The target is a DUF3592 domain-containing protein from Hoeflea prorocentri.

Target sequence: MMVNTTSGRSGRPFRDRNWPGVLIAAAIVSLFSHWFWHYSHLKAQFSGETAQASATIKEISSRGCRVLDRCNGAQARVFEARIQYQTTHGEAVTALMKFGSRFWSEGDTIDIVYPVANPDVVTFDLDSTLRYWTFRQIEALVILFIGIGIGLHQWFSPNSSDSRIAFRSD

Starting binder sequence: GYYYSHSDLLLLLFLFFDFTINYYFNARFAYPMAKQKIRRLKKDLKAGKISEEEYEKKVEEVVEEAKEMGASYAIPKLFDDD

Folding the sequences together gives this model.
């Protein structure tokens, strides 16, 4: 006959885990996993054949930086341009492009790179754009793995209050 | 205090990475944008669409913004032809 007190007292029970810490860590892991896949999607749009074109800037506007624009202290505004260009097949495309400079005016031309498979997405410097997305992926991976480590630590470590409660369940 | 929590350290690490990436890539994006603009201005000057005075004023504006974005190290290269 198995003794219930022995079997019920081994290890940490499921409900005695530090659930607030684990849930915070899970949220961090979820957020930065999403950001990693977001940048993977952006890079994948340029994975095939690319082409160059000269685009005409139809409209430029500026706005204040938002959190997700990731401006630094020297860059107070984001410039958004509606550009128009023709693909290698002669298809006219209108695209939105963001840049951090005030050099450009409506009516100017700018050389762009676009993926042949998805002409709605453009960049003015593909190498720098791909490197930027890669560094953002590395940033997300670092935070994600730290989040996993914190979650495991919270899962296996007693909270001081949870530990006292679990120890004193007598 | 001692343990201002793992979240404070994680926040500081995130902010450090974010600042470093933003600083480096602001300069990296500024250089090709400025170079392309100066090439267009040179073309306009040679075509007679702008005067020498207009060209030099506009080039000065491009150079100053490039410096503000951290591309000071590449200023001489902005005028090179590919």
């Amino acid at each position: 006959m198995m003794v219930n007190t022995t079997s019920g007292r081994s290890g940490r029970p499921f409900r005695d885990r530090n659930w607030p810490g684990v849930l915070i860590a899970a949220a961090i892991v979820s957020l930065f996993s999403h950001w990693f896949w977001h940048y993977s999607h952006l890079k994948a749009q340029f994975s095939g054949e690319t082409a160059q074109a000269s685009a005409t800037i139809k409209e430029i506007s500026s706005r204040g930086c938002r959190v997700l624009d990731r401006c630094n202290g020297a860059q107070a505004r984001v410039f958004e341009a509606r550009i128009q260009y023709q693909t290698t097949h002669g298809e006219a495309v209108t695209a939105l492009m963001k840049f951090g400079s005030r050099f450009w005016s409506e009516g100017d031309t700018i050389d762009i790179v676009y993926p042949v498979a998805n002409p709605d997405v453009v960049t003015f410097d593909l190498d720098s754009t791909l490197r930027y997305w890669t560094f953002r992926q590395i940033e997300a991976l670092v935070i994600l793995f730290i989040g996993i480590g914190i979650g495991l630590h919270q899962w296996f470590s007693p909270n001081s209050s949870d530990s006292r409660i679990a120890f004193r369940s007598d | 205090g001692y343990y201002y929590s793992h979240s404070d350290l994680l926040l500081l690490l995130f902010l450090f990475f974010d600042f470093t990436i933003n600083y480096y890539f602001n300069a990296r994006f500024a250089y090709p944008m400025a170079k392309q603009k100066i090439r267009r201005l040179k073309k306009d000057l040679k075509a007679g669409k702008i005067s020498e005075e207009e060209y030099e004023k506009k080039v000065e504006e491009v150079v100053e913004e490039a410096k503000e974005m951290g591309a000071s190290y590449a200023i001489p290269k902005l005028f090179d032809d590919d």

Every structure and binding change here is computed by a prediction model rather than measured.

## Design 1

How is binding affected by Ser7→His and Arg28→Glu, both in the binder's first helix?

Prediction: Positively. Ser7 has no steady partner, whereas histidine hydrogen-bonds to the backbone of target Gly21 and rests against Ile24 and Ile150. Arg28 pairs with target Asp127 but sits near the like-charged Arg131; glutamate forms a salt bridge with that arginine instead. Either edit could explain the gain, and both carry forward in the current lead.

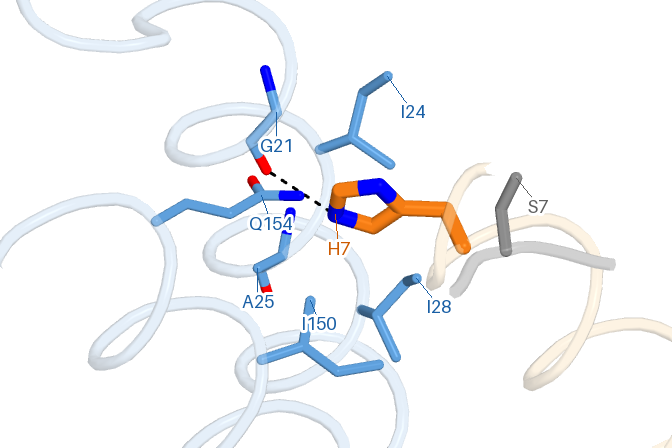
Ser7→His near target Gly21, Ile24 and Ile150, with the old side chain gray, the new one orange and target residues blue. Dashes in these pictures mark polar contacts in a single prediction; the description keeps to bonds found in a majority of the models.

## Design 2

Do Tyr3→His, Phe14→Ala and Phe25→Tyr do anything to binding?

Prediction: Yes, they weaken it greatly. Loop position 3 has no steady contact either way. Alanine at 14 keeps target Ile143 but cannot reach Phe32 or Glu139, and tyrosine at 25 keeps Tyr132 but loses Arg131 and Phe135. Thinner packing at both sites is the likely cost.

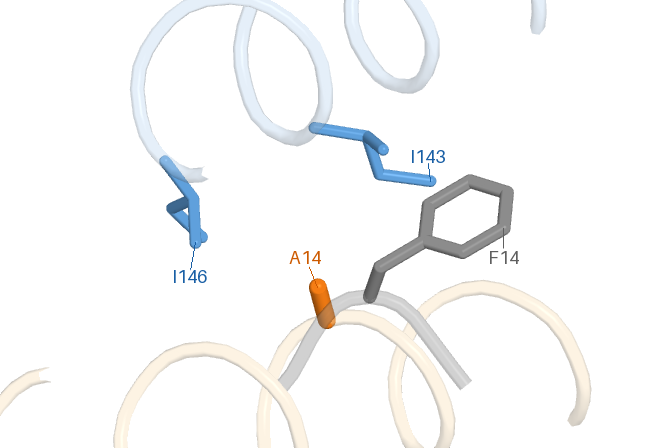
Phe14→Ala beside target Ile143 and Ile146.

## Design 3

Are Phe25→Leu, Glu28→Ile and Phe29→Ala likely to make the binder stickier?

Prediction: No, likely far less sticky. The ring at 29 lies against target Phe124, Ser128, Thr129 and Tyr132; alanine retains only Tyr132. The new residues at 25 and 28 both touch target Phe135, but the Arg131 salt bridge disappears and the binder shifts.

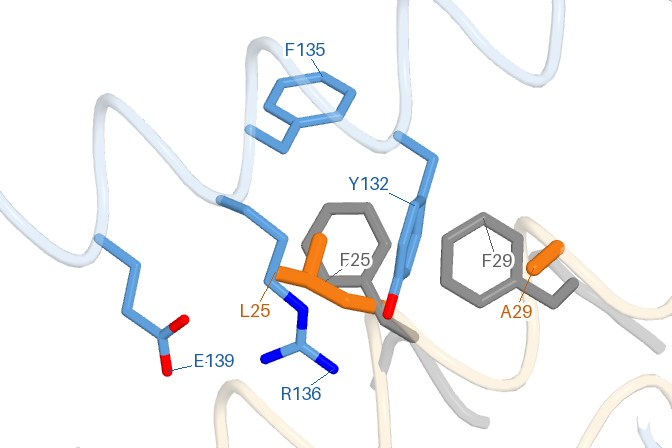
Phe25→Leu and Phe29→Ala near target Tyr132, Phe135 and Arg136.

## Design 4

Does the design with Ile21→Asn, Gln36→Leu and Glu65→Gln outperform the current lead?

Prediction: No, it underperforms badly. Ile21, midway along the first helix, nestles among target Tyr132, Phe135, Arg136 and Glu139. Asparagine trades much of that packing for hydrogen bonds as the binder moves. Leucine at 36 cannot hydrogen-bond to the backbone of target Asp111, while position 65, on the second helix, keeps its partners.

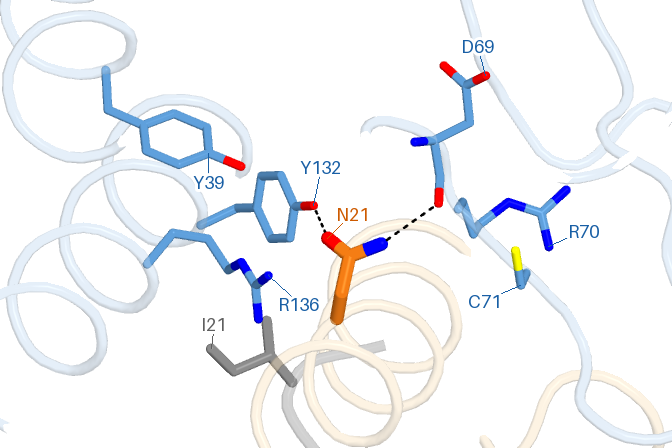
Ile21→Asn near target Asp69, Tyr132 and Arg136.

## Design 5

What effect do His7→Phe, Phe17→Val and Val62→Ile have on binding?

Prediction: Hardly any. Phenylalanine at 7 gives up the hydrogen bond but adds contact with target Ala25 and Ile28, a plausible exchange on a nonpolar surface. Valine at 17 loses target Val142, and isoleucine at 62 only grazes Phe103. The current lead stands.

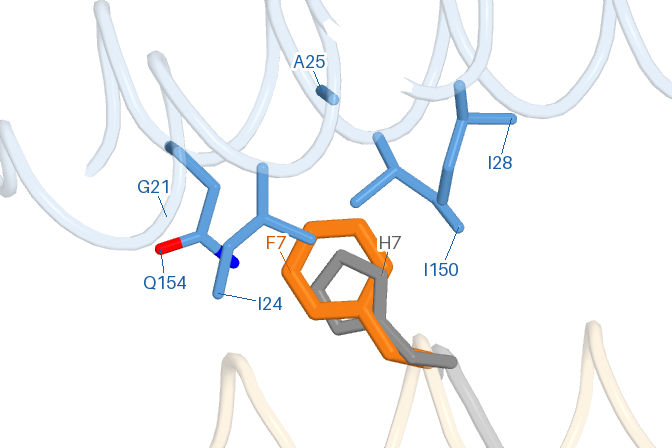
His7→Phe near target Gly21, Ile24, Ala25 and Ile28.

## Design 6

Do Phe19→Met and Glu65→Arg change binding at all?

Prediction: Not really. Position 19 goes from no steady contact to brushing target Asn72. Despite reversing the charge, arginine at 65 keeps the packing on target Arg102 and Phe103 and the hydrogen bond to Arg102's backbone, suggesting that charge matters little here.

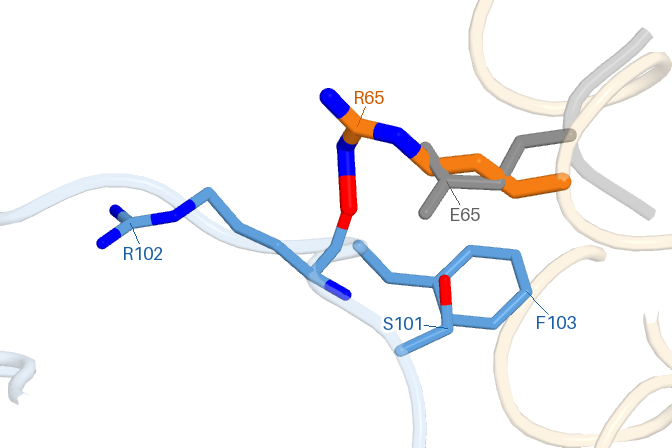
Glu65→Arg beside target Ser101, Arg102 and Phe103.

## Design 7

Will Phe14→Ile and Arg40→Leu make the binder stickier?

Prediction: No, likely unchanged. Isoleucine at 14 loses target Glu139 but, unlike alanine, still spans Phe32 and Ile143, so a bulky aliphatic group may suffice. Position 40 simply moves from target Thr109 to Asp108.

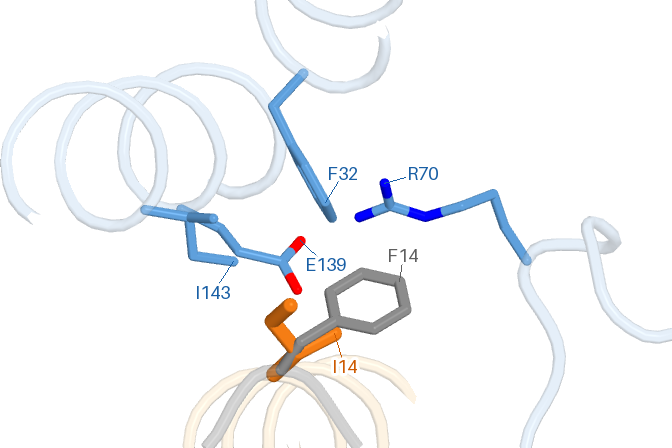
Phe14→Ile near target Phe32, Glu139 and Ile143.

## Design 8

Is it fair to say that Phe17→Tyr with Ala30→Tyr beats the current lead?

Prediction: No, it underperforms. Tyrosine at 17 hydrogen-bonds to target Arg70 and Glu139 but leaves Val142. Position 30, once just skimming target Phe103, now presses on Gly100. The binder shifts, and its His6 and His7 lose contacts, which may outweigh the new bonds.

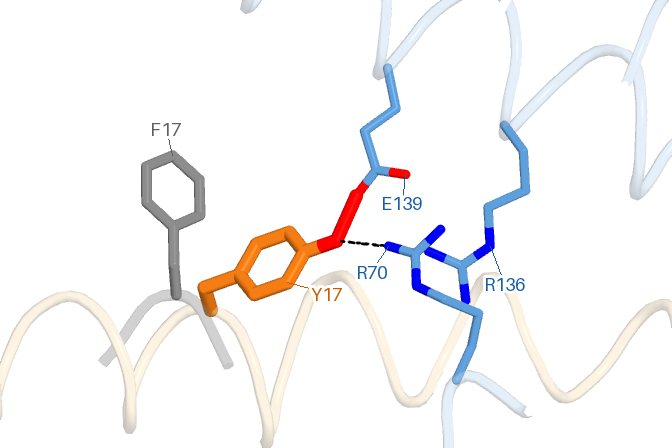
Phe17→Tyr near target Arg70, Arg136 and Glu139.

## Design 9

How does binding respond to Ala34→Ile and Gln36→Arg?

Prediction: Very negatively. Gln36 lies against target Trp104, Ile110 and Asp111; arginine finds no steady partner. Isoleucine at 34 still touches target Phe103, but its bulk may push the helix away, since binder Pro32 and Met33 also lose contacts.

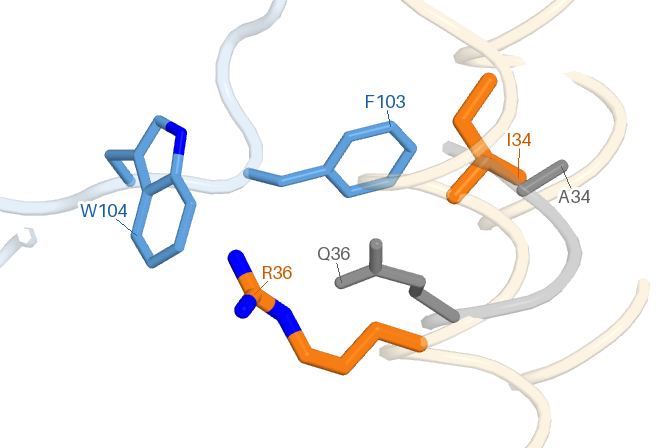
Ala34→Ile and Gln36→Arg near target Phe103 and Trp104.

## Design 10

Do His6→Arg, Leu13→Glu and Glu28→Asp make any difference to binding?

Prediction: Yes, they weaken it sharply. Aspartate preserves the salt bridge to target Arg131. However, position 6 lets go of target Ile150 and His153, position 13 leaves Ile143, and binder His7 loosens too. Charged side chains probably suit this greasy stretch of target helix poorly.

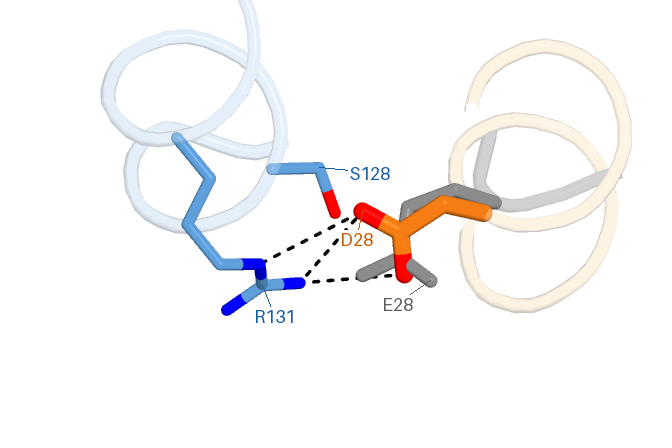
Glu28→Asp beside target Ser128 and Arg131.

## Design 11

Should Asp18→Asn, Glu28→Val and Lys37→Arg make the binder stickier?

Prediction: No, likely about the same. Asparagine at 18 loses salt bridges to target Arg70 and Arg136, but hydrogen-bonds to Arg136 and Val67's backbone and removes a like charge beside Glu139. Valine at 28 drops the Arg131 bridge, while arginine at 37 keeps the one to target Asp108. The lost bridges appear replaceable.

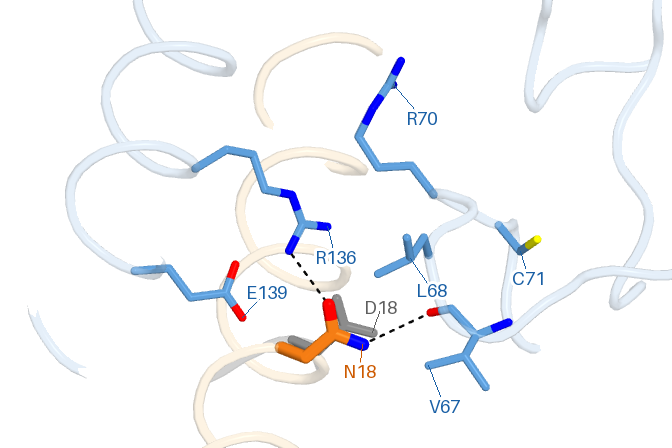
Asp18→Asn near target Val67, Arg70, Arg136 and Glu139.

## Design 12

Does the design with Leu13→Ile, Phe29→Ile and Ala34→Ser outperform the current lead?

Prediction: No, it falls far short. Isoleucine at 29 holds none of the ring's contacts, from target Phe124 to Tyr132, so being hydrophobic seems insufficient there. Positions 13 and 34 also draw back from target Ile143 and Phe103, and may share the cost.

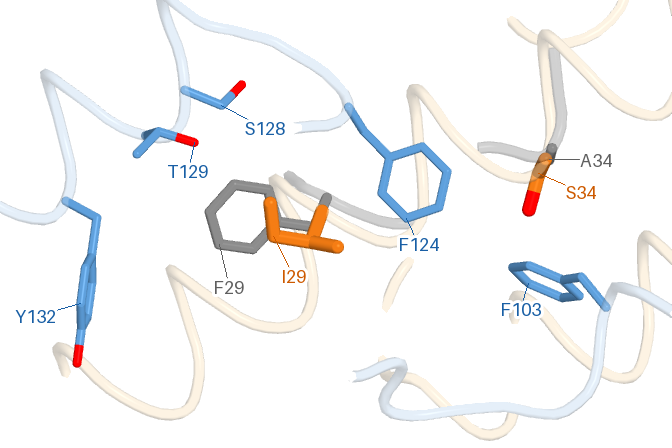
Phe29→Ile and Ala34→Ser near target Phe103, Phe124 and Tyr132.

## Design 13

How is binding affected by Asp18→Tyr, Phe25→Met and Ala66→Leu?

Prediction: Negatively, by a wide margin. Tyrosine at 18 bonds to the backbone of target Val67 but, unlike asparagine, abandons Arg136. Methionine at 25 loses target Arg131, and leucine at 66 finds no steady partner. Binder Leu10 and Leu13 also slip off target Ile143, so the damage looks widespread.

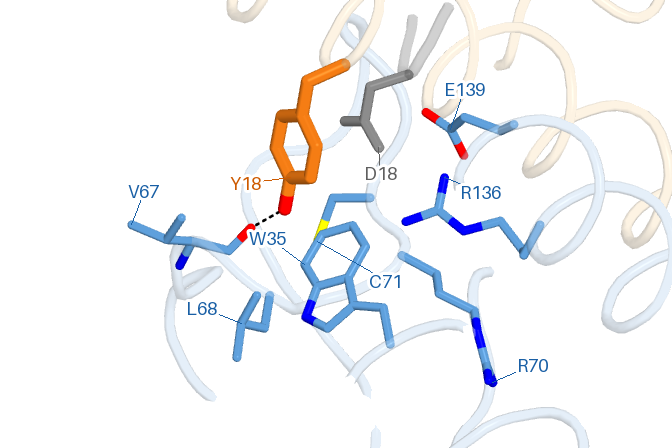
Asp18→Tyr near target Val67, Arg70 and Arg136.

## Design 14

Do Phe14→Tyr, Pro32→Ile and Met33→Gln do anything to binding?

Prediction: Yes, they strengthen it. Tyrosine at 14 keeps the ring's packing and adds a hydrogen bond to target Arg70. Isoleucine at 32 retains target Phe124 and Asp125, and replacing proline may steady the helix. Glutamine at 33 gives up target Phe99 but hydrogen-bonds to Ser101 and Trp104. Their separate contributions are unknown, and all three carry forward in the current lead.

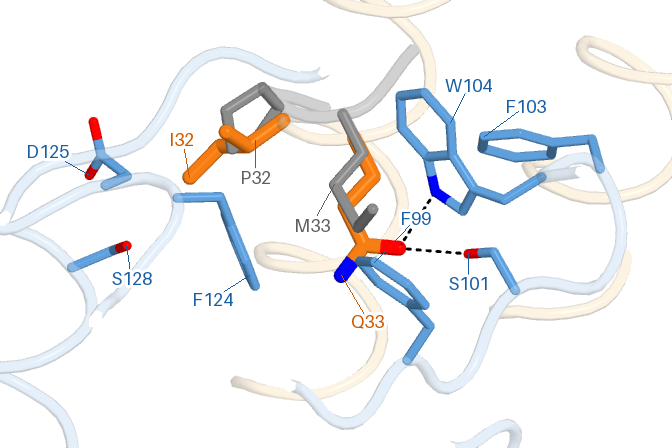
Pro32→Ile and Met33→Gln near target Ser101, Trp104, Phe124 and Asp125.

## Design 15

Are Tyr3→His and Arg40→Met likely to make the binder stickier?

Prediction: No, likely unchanged. Histidine at 3 just brushes target Gln154. In the current lead, Arg40 bonds to target Ser54 and Asp111; methionine merely rests on Asp108. As with leucine earlier, this position looks tolerant.

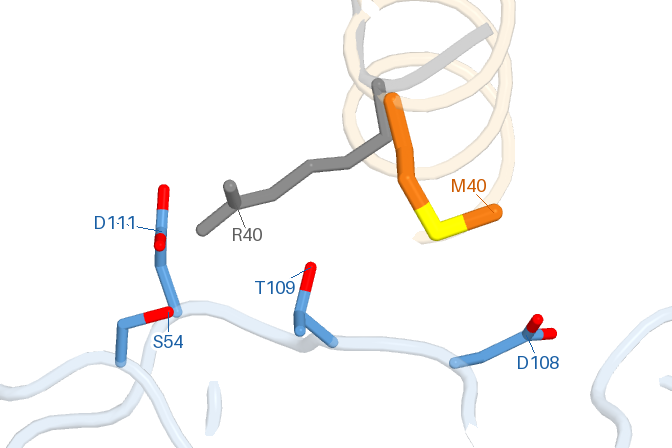
Arg40→Met near target Ser54, Asp108 and Asp111.

## Design 16

Does Tyr4→Leu with Met69→Phe outperform the current lead?

Prediction: No, performance is on par. Loop position 4 loses only a glancing contact with target Pro20. On the second helix, phenylalanine at 69 keeps target Gln75 and drops Gly100, apparently a minor contact.

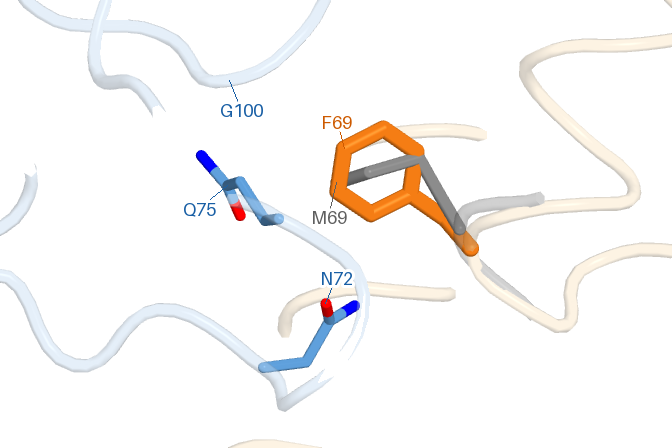
Met69→Phe near target Asn72, Gln75 and Gly100.

## Design 17

What happens to binding with His7→Ser and Phe17→Leu?

Prediction: Very little. Serine loses the hydrogen bond to target Gly21 and most of the packing, while leucine at 17 keeps Glu139 but loses Val142. This hints that the gain in Design 1 owes more to replacing Arg28, though no design tests that edit alone.

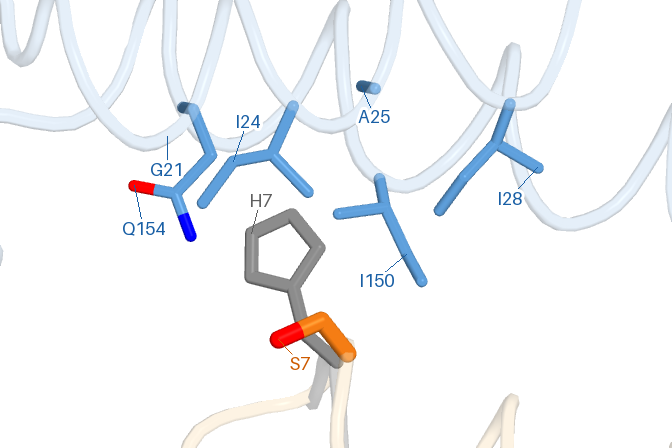
His7→Ser near target Gly21, Ile24 and Ile150.

## Design 18

Do Tyr3→Leu, Ile21→Lys and Tyr24→Pro alter binding?

Prediction: Yes, they weaken it. Position 3 still has no steady partner. Lysine at 21 leaves the patch around target Tyr132 and Phe135 for loop residues Arg70 and Asn72. Proline at 24 loses a faint contact with target Arg131 and may distort the helix. The binder shifts, loosening its His6 and His7.

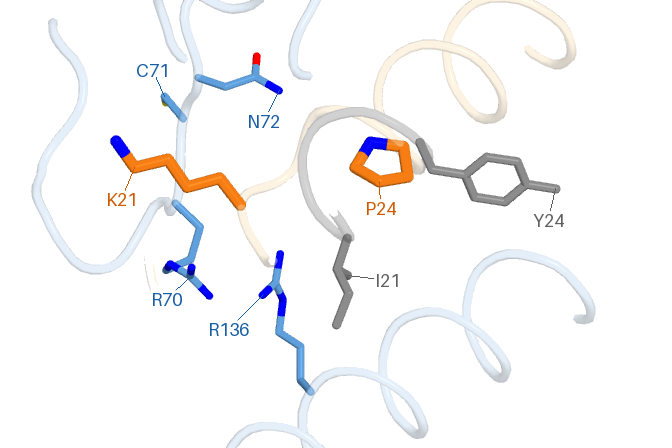
Ile21→Lys and Tyr24→Pro near target Arg70, Asn72 and Arg136.

## What the predictions favor

Design 14 is the best overall, predicted to bind far better than the start, with a confidently modelled interface. It carries Ser7→His, Phe14→Tyr, Arg28→Glu, Pro32→Ile and Met33→Gln.

Final binder sequence: GYYYSHHDLLLLLYLFFDFTINYYFNAEFAYIQAKQKIRRLKKDLKAGKISEEEYEKKVEEVVEEAKEMGASYAIPKLFDDD

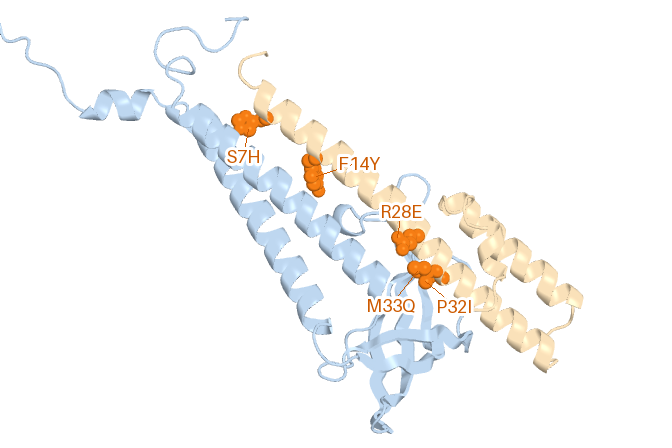
The final complex, with the target pale blue, the binder pale orange and side chains that differ from the start as orange spheres.

Because edits come in groups, these preferences are inferences. The predictions favor a long helix with a hydrophobic face: leucines at 10 and 13 against target Ile143, a bulky residue at 14 reaching Phe32, isoleucine at 21, and phenylalanines at 25 and 29 around Tyr132, Phe135 and Phe124. Every design that alters binder position 21, 25 or 29 fares worse.

Polar groups fit best alongside that packing: aspartate or asparagine at 18 for target Arg136, glutamine at 33 for Ser101 and Trp104, and glutamine at 36 for Asp111's backbone. Binder position 34 seems to prefer alanine, and 28 does well with glutamate, though valine is tolerated. Positions 7, 40, 65 and 69 allow variety.

The predictions argue against shrinking the central aromatic side chains, putting charges on the nonpolar stretch around target Ile143 and Ile150, facing target Arg131 with another arginine, or gaining hydrogen bonds at the expense of packing.